Student: The target is a nucleotidyltransferase domain-containing protein from bacteria, and the binder is a nanobody.
Target: MIKQKYQKELNKLSKQIIENYKPEKIILFGSLANGKIGEDSDIDLLVVKNTKKDYWQRVKDISKAIGNISIDVPKDIINITPKELKHRLSIGDYFVKDIINHGKVIYEKH
Starting nanobody: EVQLVESGGGLVQAGGSLRLSCVASGITYDFDFAAWYRQPPGNERDWVATILDDMTFYADSVKGRFTVSRDNAKNTLYLQMNSLEPEDTATYYCWDVGLNIWGQGTLVTVSS

Predicted starting complex, target first:
């Protein structure tokens, strides 16, 4: 029951981001990727898109891509460019490194 | 609880083909959001392919050679692997993304 709810919401969220934001890669992390799904779980996604837009504009673009669909579970969408990702890894950003090493790719643009 | 069981692995010559299956046991379940991963010997698991509703996505290393599909009447996810190369040698896992359920894996060995 709870797992099926998260499955439906993850499917719905992922489709909207893929179809309307068109990122290069999506990585699932956090409890849905590596842990037990419970009532307090978040959908945690790292969304990588090559763009010159700054962080705030990318937040707005992702929000527009999701649109008015109802997502009934908490979500945490972290957006990053490939250049920012490379920089974060080069300076030893532990949070980003953990996502890359232990997250699960669900989508990659060909 | 749903369990996933992979099959169809084995030893194959380079250039050959294999079809992997992943069968979901339990109550009827559609593979609406699922993926194949592989773990080469001594390496981490690598993403291979994803199916999300009617969309399919592939890693660059397998694009054009592998095809993911499903048969919901049989609760089965497939990976058709053509033009196999020694670098495709790995244990292949199916993963139901939404439920975060993994199979036990099936070994594919591609010899030169």
């Amino acid at each position: 029951m709870i797992k099926q709810k998260y499955q439906k919401e993850l499917n719905k969220l992922s489709k909207q981001i893929i179809e309307n934001y068109k990122p290069e890669k999506i990585i699932l992390f956090g409890s849905l990727a590596n842990g037990k799904i419970g009532e307090d779980s978040d959908i945690d996604l790292l969304v990588v898109k090559n763009t010159k837009k700054d962080y705030w504009q990318r937040v707005k673009d992702i929000s527009k891509a999701i649109g008015n669909i109802s997502i009934d579970v908490p979500k945490d969408i972290i957006n990053i460019t490939p250049k920012e990702l490379k920089h974060r890894l080069s300076i030893g950003d532990y949070f980003v490194k953990d996502i890359i090493n232990h997250g699960k790719v669900i989508y990659e643009k060909h | 609880e749903v369990q996933l069981v992979e099959s169809g692995g084995g030893l194959v010559q380079a250039g050959g083909s294999l079809r992997l299956s992943c069968v979901a046991s339990g109550i009827t379940y559609d593979f609406d959001f699922a993926a194949w991963y592989r773990q080469p010997p001594g390496n981490e698991r690598d993403w291979v392919a994803t199916i999300l509703d009617d969309m399919t996505f592939y890693a660059d290393s397998v694009k054009g050679r592998f095809t993911v599909s499903r048969d919901n009447a049989k609760n089965t996810l497939y990976l058709q692997m053509n033009s196999l190369e020694p670098e495709d040698t790995a244990t292949y896992y199916c993963w139901d993304v939404g439920l975060n359920i993994w199979g036990q894996g099936t070994l594919v060995t591609v010899s030169s």
How does this starting design sit?

Tutor: Numbering runs straight along each chain, not by an antibody scheme. The nanobody lies over a target helix, from about Q7 to I18, and the target strand K104 to E108. In CDR1, F33 packs on the target's L10, N11, S14 and I106. In CDR2, T50's side chain hydrogen-bonds the backbone of I106, L52 covers N11, S14 and K15, D53 hydrogen-bonds N11 and forms a salt bridge with K15, M55 lies on K15, and F57 on I18 and Y107. In CDR3, W95 packs on L28, K104 and I106, and L99 on K3 and Q7. Framework residues Y37, W47, K63 and W102 add contacts along the strand and the target's tail. Poses and binding alike are computed here: we discuss expected shifts in binding, and nobody has measured them. The template is the best design so far, and only a predicted improvement replaces it.

Student: The first round is F33L/V97T. F33 has the helix and I106 contacts you describe, while V97, in CDR3, only grazes the target's L10, L28 and I106. Does this variant retain less affinity for the target than the template?

Tutor: Yes, it is predicted to retain far less, so the template stays. The model can't settle on a reliable placement, which leaves no new contacts to read. One plausible reason is that L33 is smaller and T97 more polar, both facing a greasy patch.

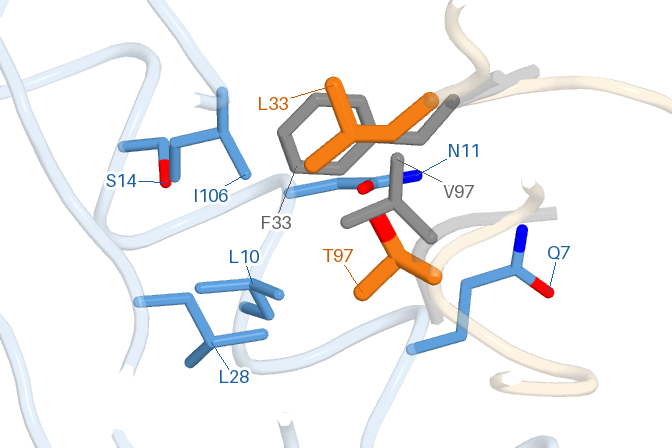
F33L/V97T on the nanobody near target residues L10, N11, S14 and I106, with the old side chains gray, the new ones orange and the target's residues blue. Throughout, dashed lines are the polar contacts of just the one model drawn; the text follows the consensus of the predictions, so the two can differ.

Student: Next is F57M/W95K/N100Y. F57 packs on the target's I18 and Y107, W95 on L28, K104 and I106, and N100, in CDR3, brushes L32, A33, N34 and G35. If these were the only differences from the template, would binding remain the same?

Tutor: No, it would drop sharply, by the prediction, and the template is kept. Again the pose is too uncertain to assign contacts. K95 would put a positive charge near the target's K104, a likely source of trouble, though three changes share the blame.

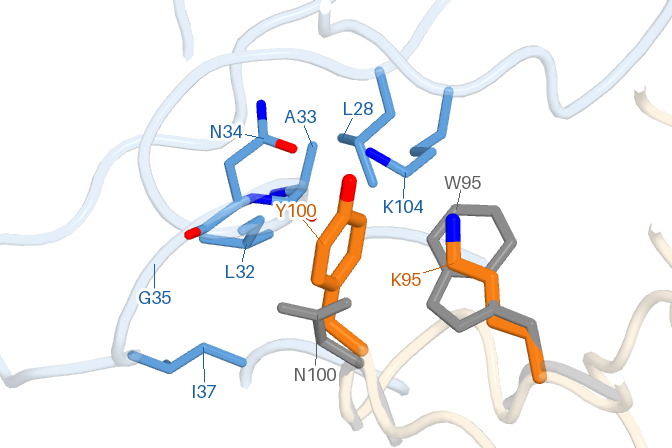
W95K/N100Y laid onto the earlier design's pose, near target residues L28, L32, G35 and K104.

Student: Then F33I/L52D/G98K. F33 and L52 both lie against the target helix, and G98, in CDR3, lightly touches K3, Q7, L10 and I37. Is this set harmful or helpful to the complex?

Tutor: Harmful, and strongly so, according to the prediction; the template doesn't change. No trustworthy arrangement of the two chains emerges. L52D probably hurts by placing a charge where a greasy side chain lay on N11, S14 and K15, but the set doesn't isolate it.

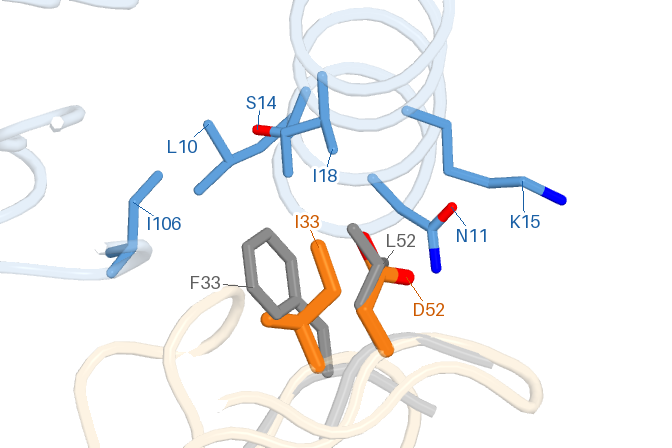
F33I/L52D laid onto the earlier design's pose, near target residues L10, N11, S14 and K15.

Student: The next round is D32S/Y58Q. D32, in CDR1, just touches the target's N11, and Y58, in CDR2, just touches E108. Predict the outcome for complex formation.

Tutor: Complex formation is predicted to be favoured, a plain gain, so the template now carries S32 and Q58. S32 lightly touches Q7 and N11, and Q58 still grazes E108. Elsewhere, M55 now also packs on the target's E19, and V97 packs on I106. These shifts are small and don't clearly explain the gain.

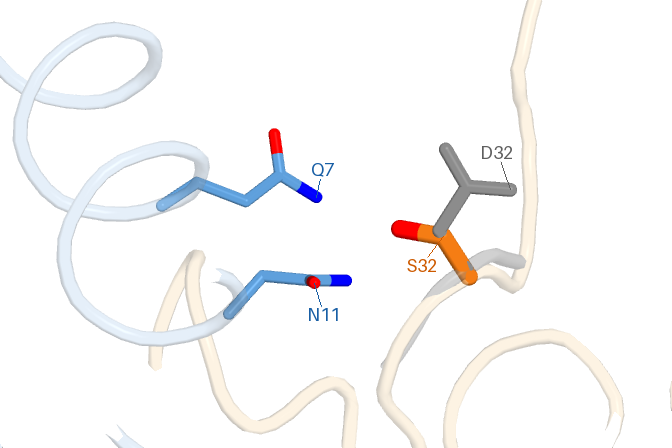
D32S on the nanobody near target residues Q7 and N11.

Student: From that template comes D53L/Q58R/L99E. D53 holds the target's N11 and K15, Q58 brushes E108, and L99 packs on K3 and Q7. What's the binding outcome?

Tutor: A large predicted reduction, so the template stands. The binding mode becomes unclear, and with it any new contacts. D53L removes the negative charge that pairs with K15, which probably matters, although R58 and E99 arrive at the same time.

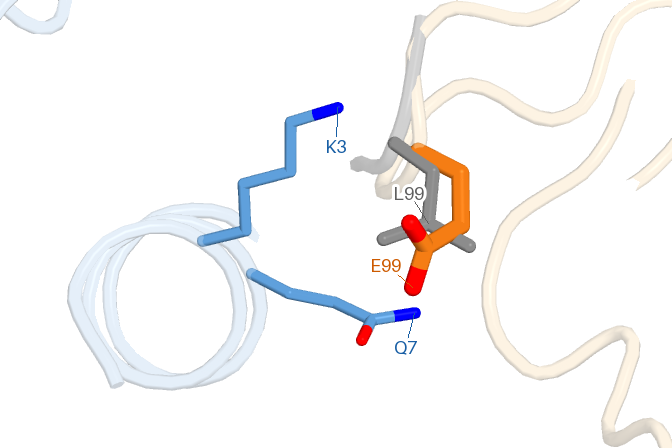
L99E on the nanobody near target residues K3 and Q7.

Student: Now F57Y/N100M. F57 packs on the target's I18 and Y107. In the current template, N100's side chain hydrogen-bonds the backbone of L32 and G35. Does this variant retain less affinity than the template?

Tutor: Yes, far less, as modelled, and nothing is carried forward. The model offers no dependable interface to inspect. Methionine can't replace asparagine's side-chain hydrogen bonds, which may be part of the problem; the effect of Y57 can't be separated out.

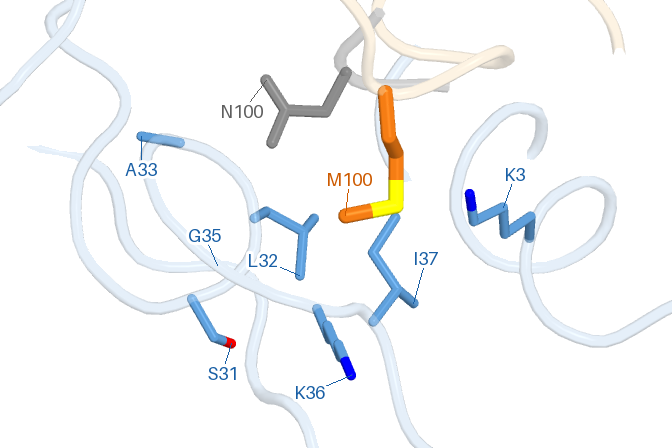
N100M laid onto the earlier design's pose, near target residues L32, G35 and I37.

Student: Next, T50S/V97Y. T50 both packs on the target's I106 and hydrogen-bonds its backbone, and V97 packs on I106 too. If these were the only differences, would binding remain the same?

Tutor: No, it is expected to decrease, plainly though not drastically, so the template is unchanged. This time the pose is readable. S50 keeps the hydrogen bond but loses the packing. Y97 packs on L28 and I106 and hydrogen-bonds the backbone of V105, and N100 gains packing on I37. Meanwhile F33 loses S14, W47 loses Y107 and M55 loses E19. The bulkier Y97 may disturb its neighbours, costing more than it brings.

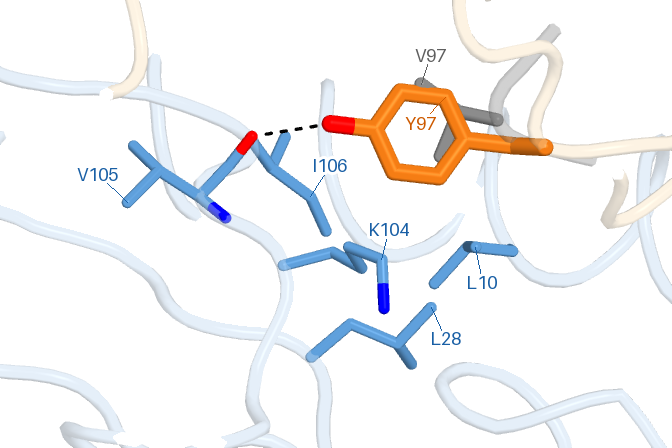
V97Y on the nanobody near target residues L28, V105 and I106.

Student: T50L/L52Q stays in CDR2. T50 has that packing and hydrogen bond at I106, and L52 covers the target's N11, S14 and K15. Is it harmful or helpful?

Tutor: Harmful, by a wide margin in the prediction, and the template holds. Where the nanobody would sit is no longer clear. The pair seems to swap chemistries the wrong way: L50 can't make the side-chain hydrogen bond, and Q52 is polar where leucine packed.

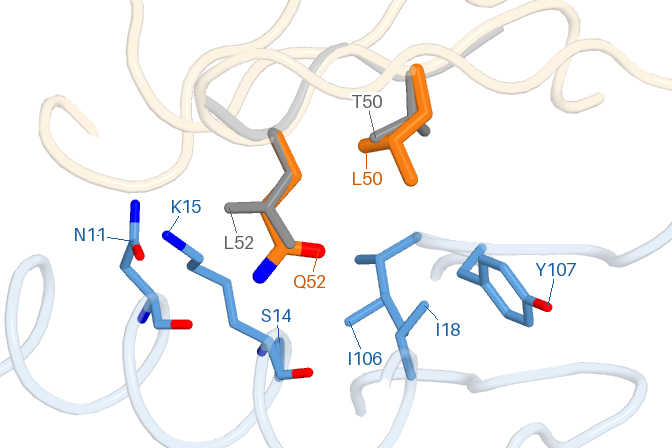
T50L/L52Q laid onto the earlier design's pose, near target residues N11, S14, K15 and I106.

Student: Then F33T/L52E/W95Y. All three old residues pack: F33 on L10, N11, S14 and I106, L52 on N11, S14 and K15, and W95 on L28, K104 and I106. Predict the outcome for complex formation.

Tutor: It is predicted to be strongly disfavoured, and the template remains. The contacts can't be traced with any confidence. Three packing side chains become smaller or more polar together, so a loss of greasy contact is the natural inference, without singling one out.

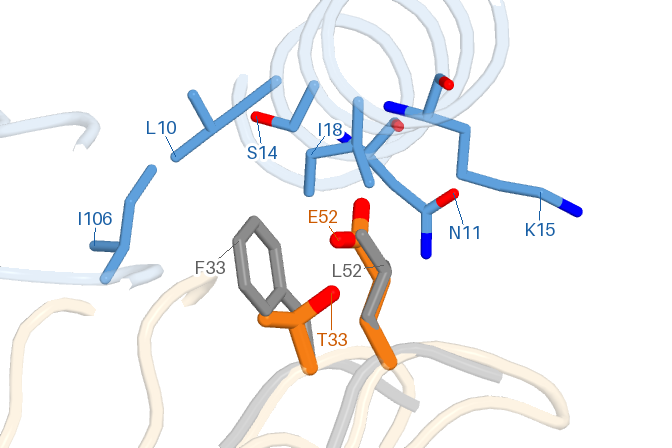
F33T/L52E laid onto the earlier design's pose, near target residues L10, N11, S14 and K15.

Student: L52M/D53H looks gentler at position 52. L52 packs on the target's N11, S14 and K15, and D53 bonds to N11 and K15. What's the binding outcome?

Tutor: A large reduction, by the prediction, so neither change is kept. The model loses its grip on the pose here as well. M52 is still greasy, so the lost negative charge opposite K15 is perhaps the likelier culprit, but the pair was never split.

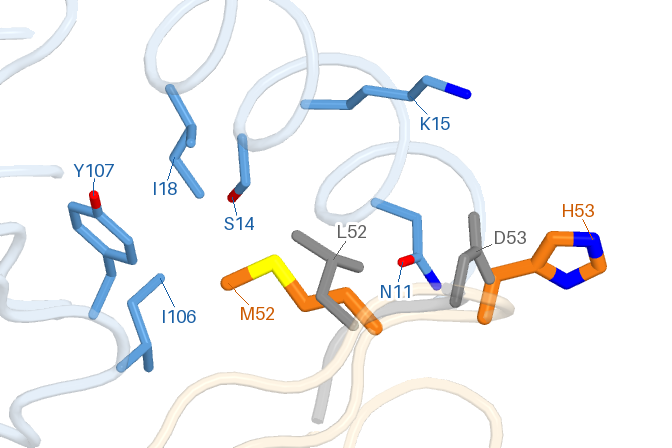
L52M/D53H on the nanobody near target residues N11, S14 and K15.

Student: What about D53E/G98L? Glutamate keeps D53's charge facing the target's K15, and G98 only skims K3, Q7, L10 and I37. Does the variant retain less affinity than the template?

Tutor: Yes, much less, the model predicts, and the template survives. No firm set of contacts can be listed. L98 adds bulk where glycine has no side chain, so crowding is possible, but the longer E53 may contribute too.

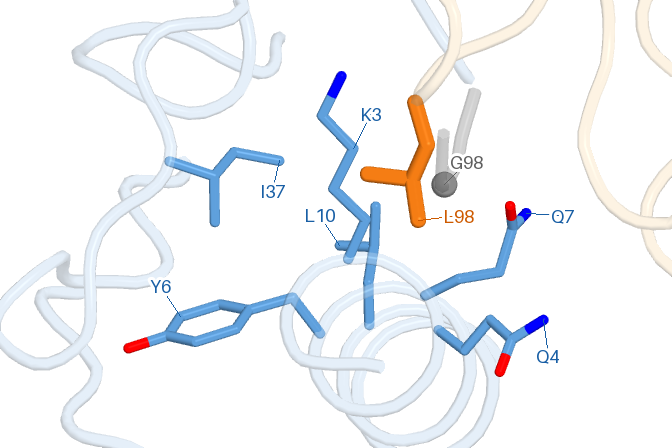
G98L on the nanobody near target residues K3, Q7, L10 and I37.

Student: Now F33D/D53H/N100M. F33 packs on the helix and I106, D53 holds N11 and K15, and N100 hydrogen-bonds the backbone of the target's L32 and G35. Would binding remain the same with only these differences?

Tutor: No, it would fall heavily, by the prediction, and the template stays put. The interface can't be resolved. D33 would set a charge against the greasy L10 and I106, a probable penalty, alongside two other risky changes.

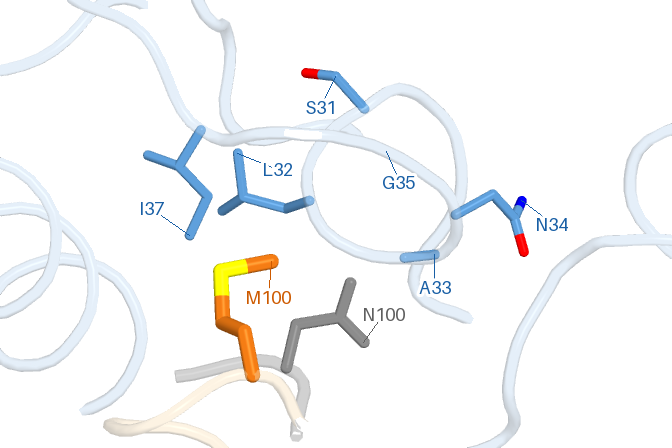
N100M laid onto the earlier design's pose, near target residues L32, N34 and G35.

Student: S32H/D53M/N100Y follows. S32 lightly touches the target's Q7 and N11, while D53 and N100 have the bonds we've covered. Harmful or helpful?

Tutor: Harmful, again with a large predicted loss, so the template is retained. What the new residues would touch is anyone's guess. M53 can't form a salt bridge with K15, which fits the result, but H32 and Y100 could matter as well.

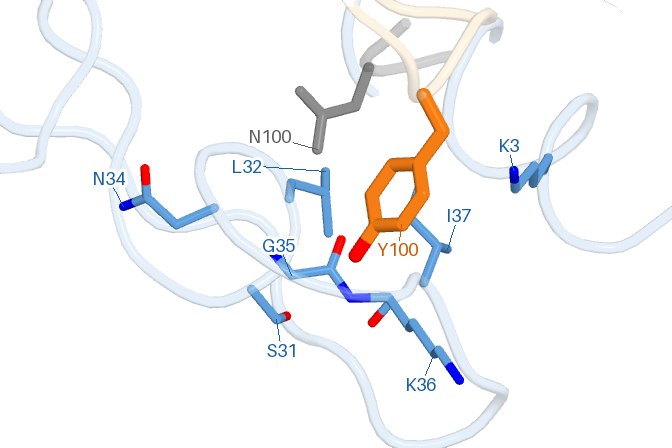
N100Y laid onto the earlier design's pose, near target residues L32, G35 and I37.

Student: Next is D30S/F33L/W95D. D30, in CDR1, grazes the target's Q7, F33 packs on L10, N11, S14 and I106, and W95 on L28, K104 and I106. Predict the outcome.

Tutor: Complex formation is predicted to be disfavoured, plainly but less severely, and the template is kept. The pose holds. S30 has no lasting contact, and L33 keeps L10 and I106 but drops N11 and S14. D95 packs on K104 and forms a salt bridge with it, while N100 trades the backbone of L32 for that of N34, and packs there. The new salt bridge probably doesn't repay the lost tryptophan packing.

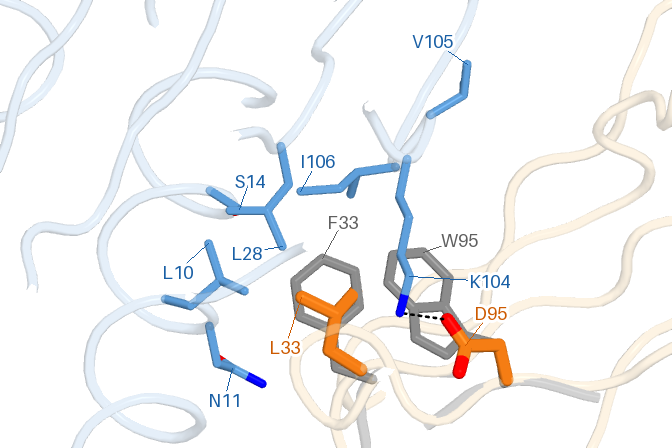
F33L/W95D on the nanobody near target residues L10, L28, K104 and I106.

Student: S32T/L99G is next. S32 brushes the target's Q7 and N11, and L99 packs on K3 and Q7. What's the binding outcome?

Tutor: A plain predicted reduction, and no update to the template. T32 touches only N11, lightly, and G99 skims K3, Q7 and I37. V97 also loses its packing on I106, and N100 its hydrogen bond to L32's backbone. Glycine has no side chain to pack with, a reasonable partial explanation.

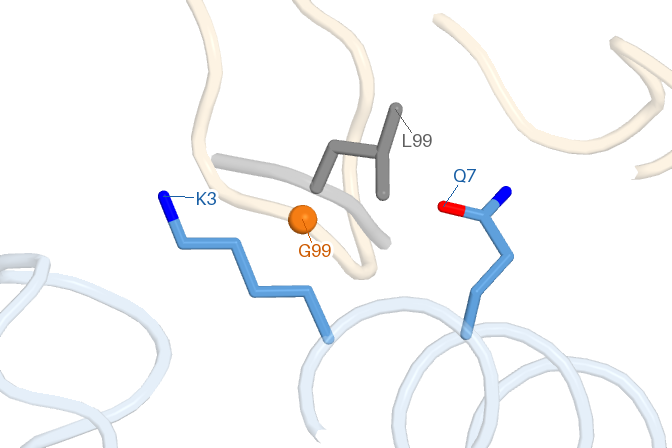
L99G on the nanobody near target residues K3 and Q7.

Student: Then D30N/F33L/L52H. D30 skims the target's Q7, and F33 and L52 pack along the helix. Does this retain less affinity than the template?

Tutor: Yes, far less, in the model's estimate, so the template carries on. The placement is too doubtful to describe. H52 is more polar than the leucine that packed on N11, S14 and K15, which may weaken the fit, though F33L is present too.

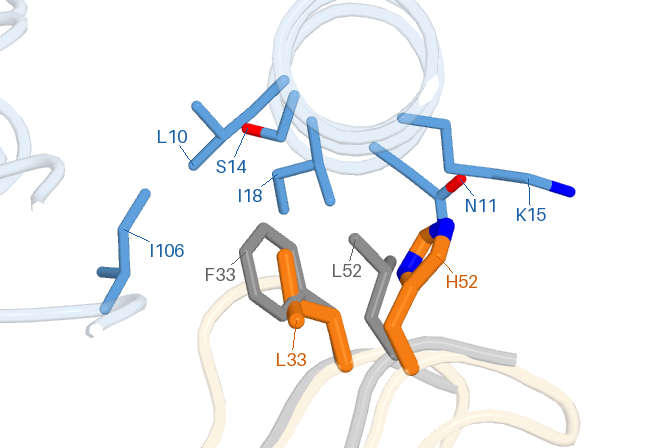
F33L/L52H laid onto the earlier design's pose, near target residues L10, N11, S14 and K15.

Student: M55L/F57L keeps things greasy. M55 packs on the target's K15 and E19, and F57 on I18 and Y107. If these were the only differences, would binding remain the same?

Tutor: No, a steep decrease is predicted, and the template is untouched. There's no convincing pose to examine. L57 lacks the aromatic ring that lay on I18 and Y107, which may be the main loss, but M55L can't be cleared.

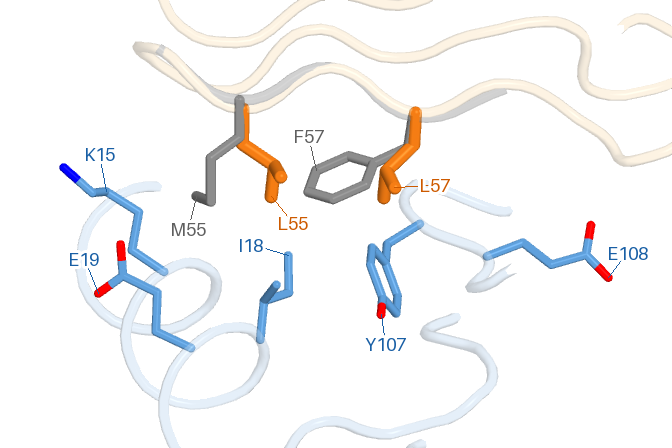
M55L/F57L laid onto the earlier design's pose, near target residues K15, I18, E19 and Y107.

Student: Now F33L/L99S/N100R. F33 packs on L10, N11, S14 and I106, L99 on K3 and Q7, and N100 hydrogen-bonds the backbone of the target's L32 and G35. Harmful or helpful?

Tutor: Helpful, with a large predicted gain, so all three changes enter the template. L33 keeps L10 and I106, and S99 only grazes I37. R100 packs on L32 and I37, hydrogen-bonds the backbone of S31 and forms a salt bridge with D40. Y29 now packs on M1, S32 hydrogen-bonds Q7, and T50's hydrogen bond moves from I106's backbone to V105's. W47 loses Y107 and L52 loses S14. R100's charge pairing with D40 is the most obvious new asset, but the three changes weren't tested apart.

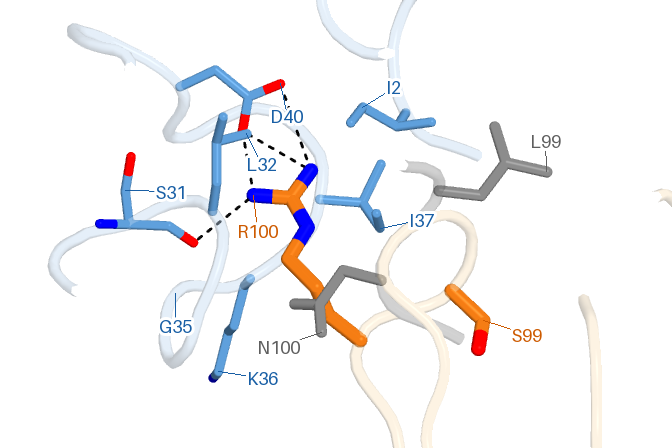
L99S/N100R on the nanobody near target residues S31, L32, I37 and D40.

Student: From this template comes L33W/M55Y/S99Q. L33 packs on the target's L10 and I106, M55 on K15, and S99 barely meets I37. Predict the outcome.

Tutor: Complex formation is predicted to be strongly disfavoured, and the template stays as it is. The model finds no stable answer for the interface. W33 is much larger than leucine and may not fit between L10 and I106, though Y55 and Q99 could also do harm.

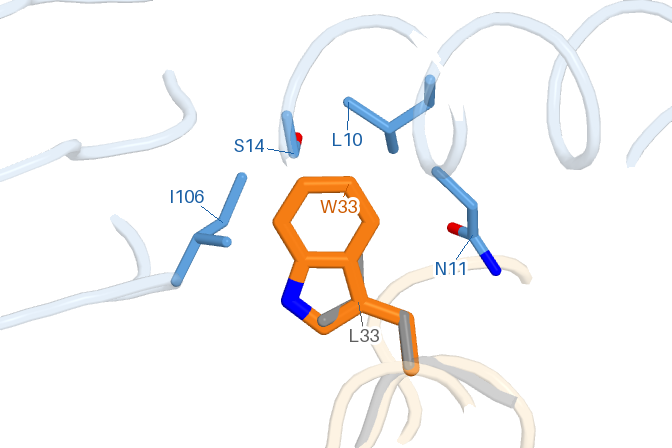
L33W laid onto the earlier design's pose, near target residues L10, N11, S14 and I106.

Student: So which design comes out on top?

Tutor: The template with D32S/Y58Q and F33L/L99S/N100R together. It is predicted to bind far better than the starting design, with a confident pose.
Final nanobody: EVQLVESGGGLVQAGGSLRLSCVASGITYDFSLAAWYRQPPGNERDWVATILDDMTFQADSVKGRFTVSRDNAKNTLYLQMNSLEPEDTATYYCWDVGSRIWGQGTLVTVSS

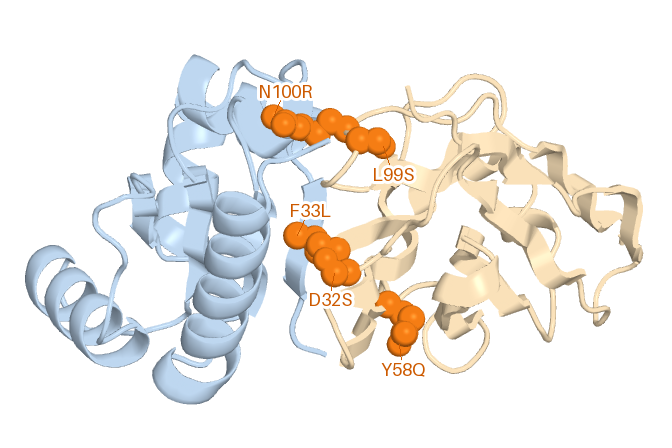
The whole final complex, with the target pale blue, the nanobody pale orange and the side chains that differ from the start as orange spheres.

Student: What does this target want from a binder?

Tutor: The predictions favor a greasy core with well-placed charges around it. On the nanobody, keep D53 facing the target's N11 and K15: leucine, histidine, methionine and even glutamate all came with large losses. Keep L52 on the helix, since polar, charged and methionine replacements all fared badly. Keep F57 on I18 and Y107, and W95 by K104; no substitute tried at either held up. T50 suits its place because it both packs and hydrogen-bonds the strand's backbone.

Position 33 wants a greasy side chain of moderate size. Leucine works in the final design, but it also appeared in three losing sets, so it depends on its company. At position 100, arginine can reach D40, while methionine and tyrosine appeared only in losing sets. Small S32 hydrogen-bonds Q7 and N11 in the final pose, and G98 makes a backbone-to-backbone hydrogen bond with I2, so bulk there looks risky.

Avoid charges against the greasy patch around L10 and I106, positive charge beside K104, and the loss of negative charge opposite K15. Most changes were tried in groups, so treat these as predicted tendencies, not proven rules for single residues.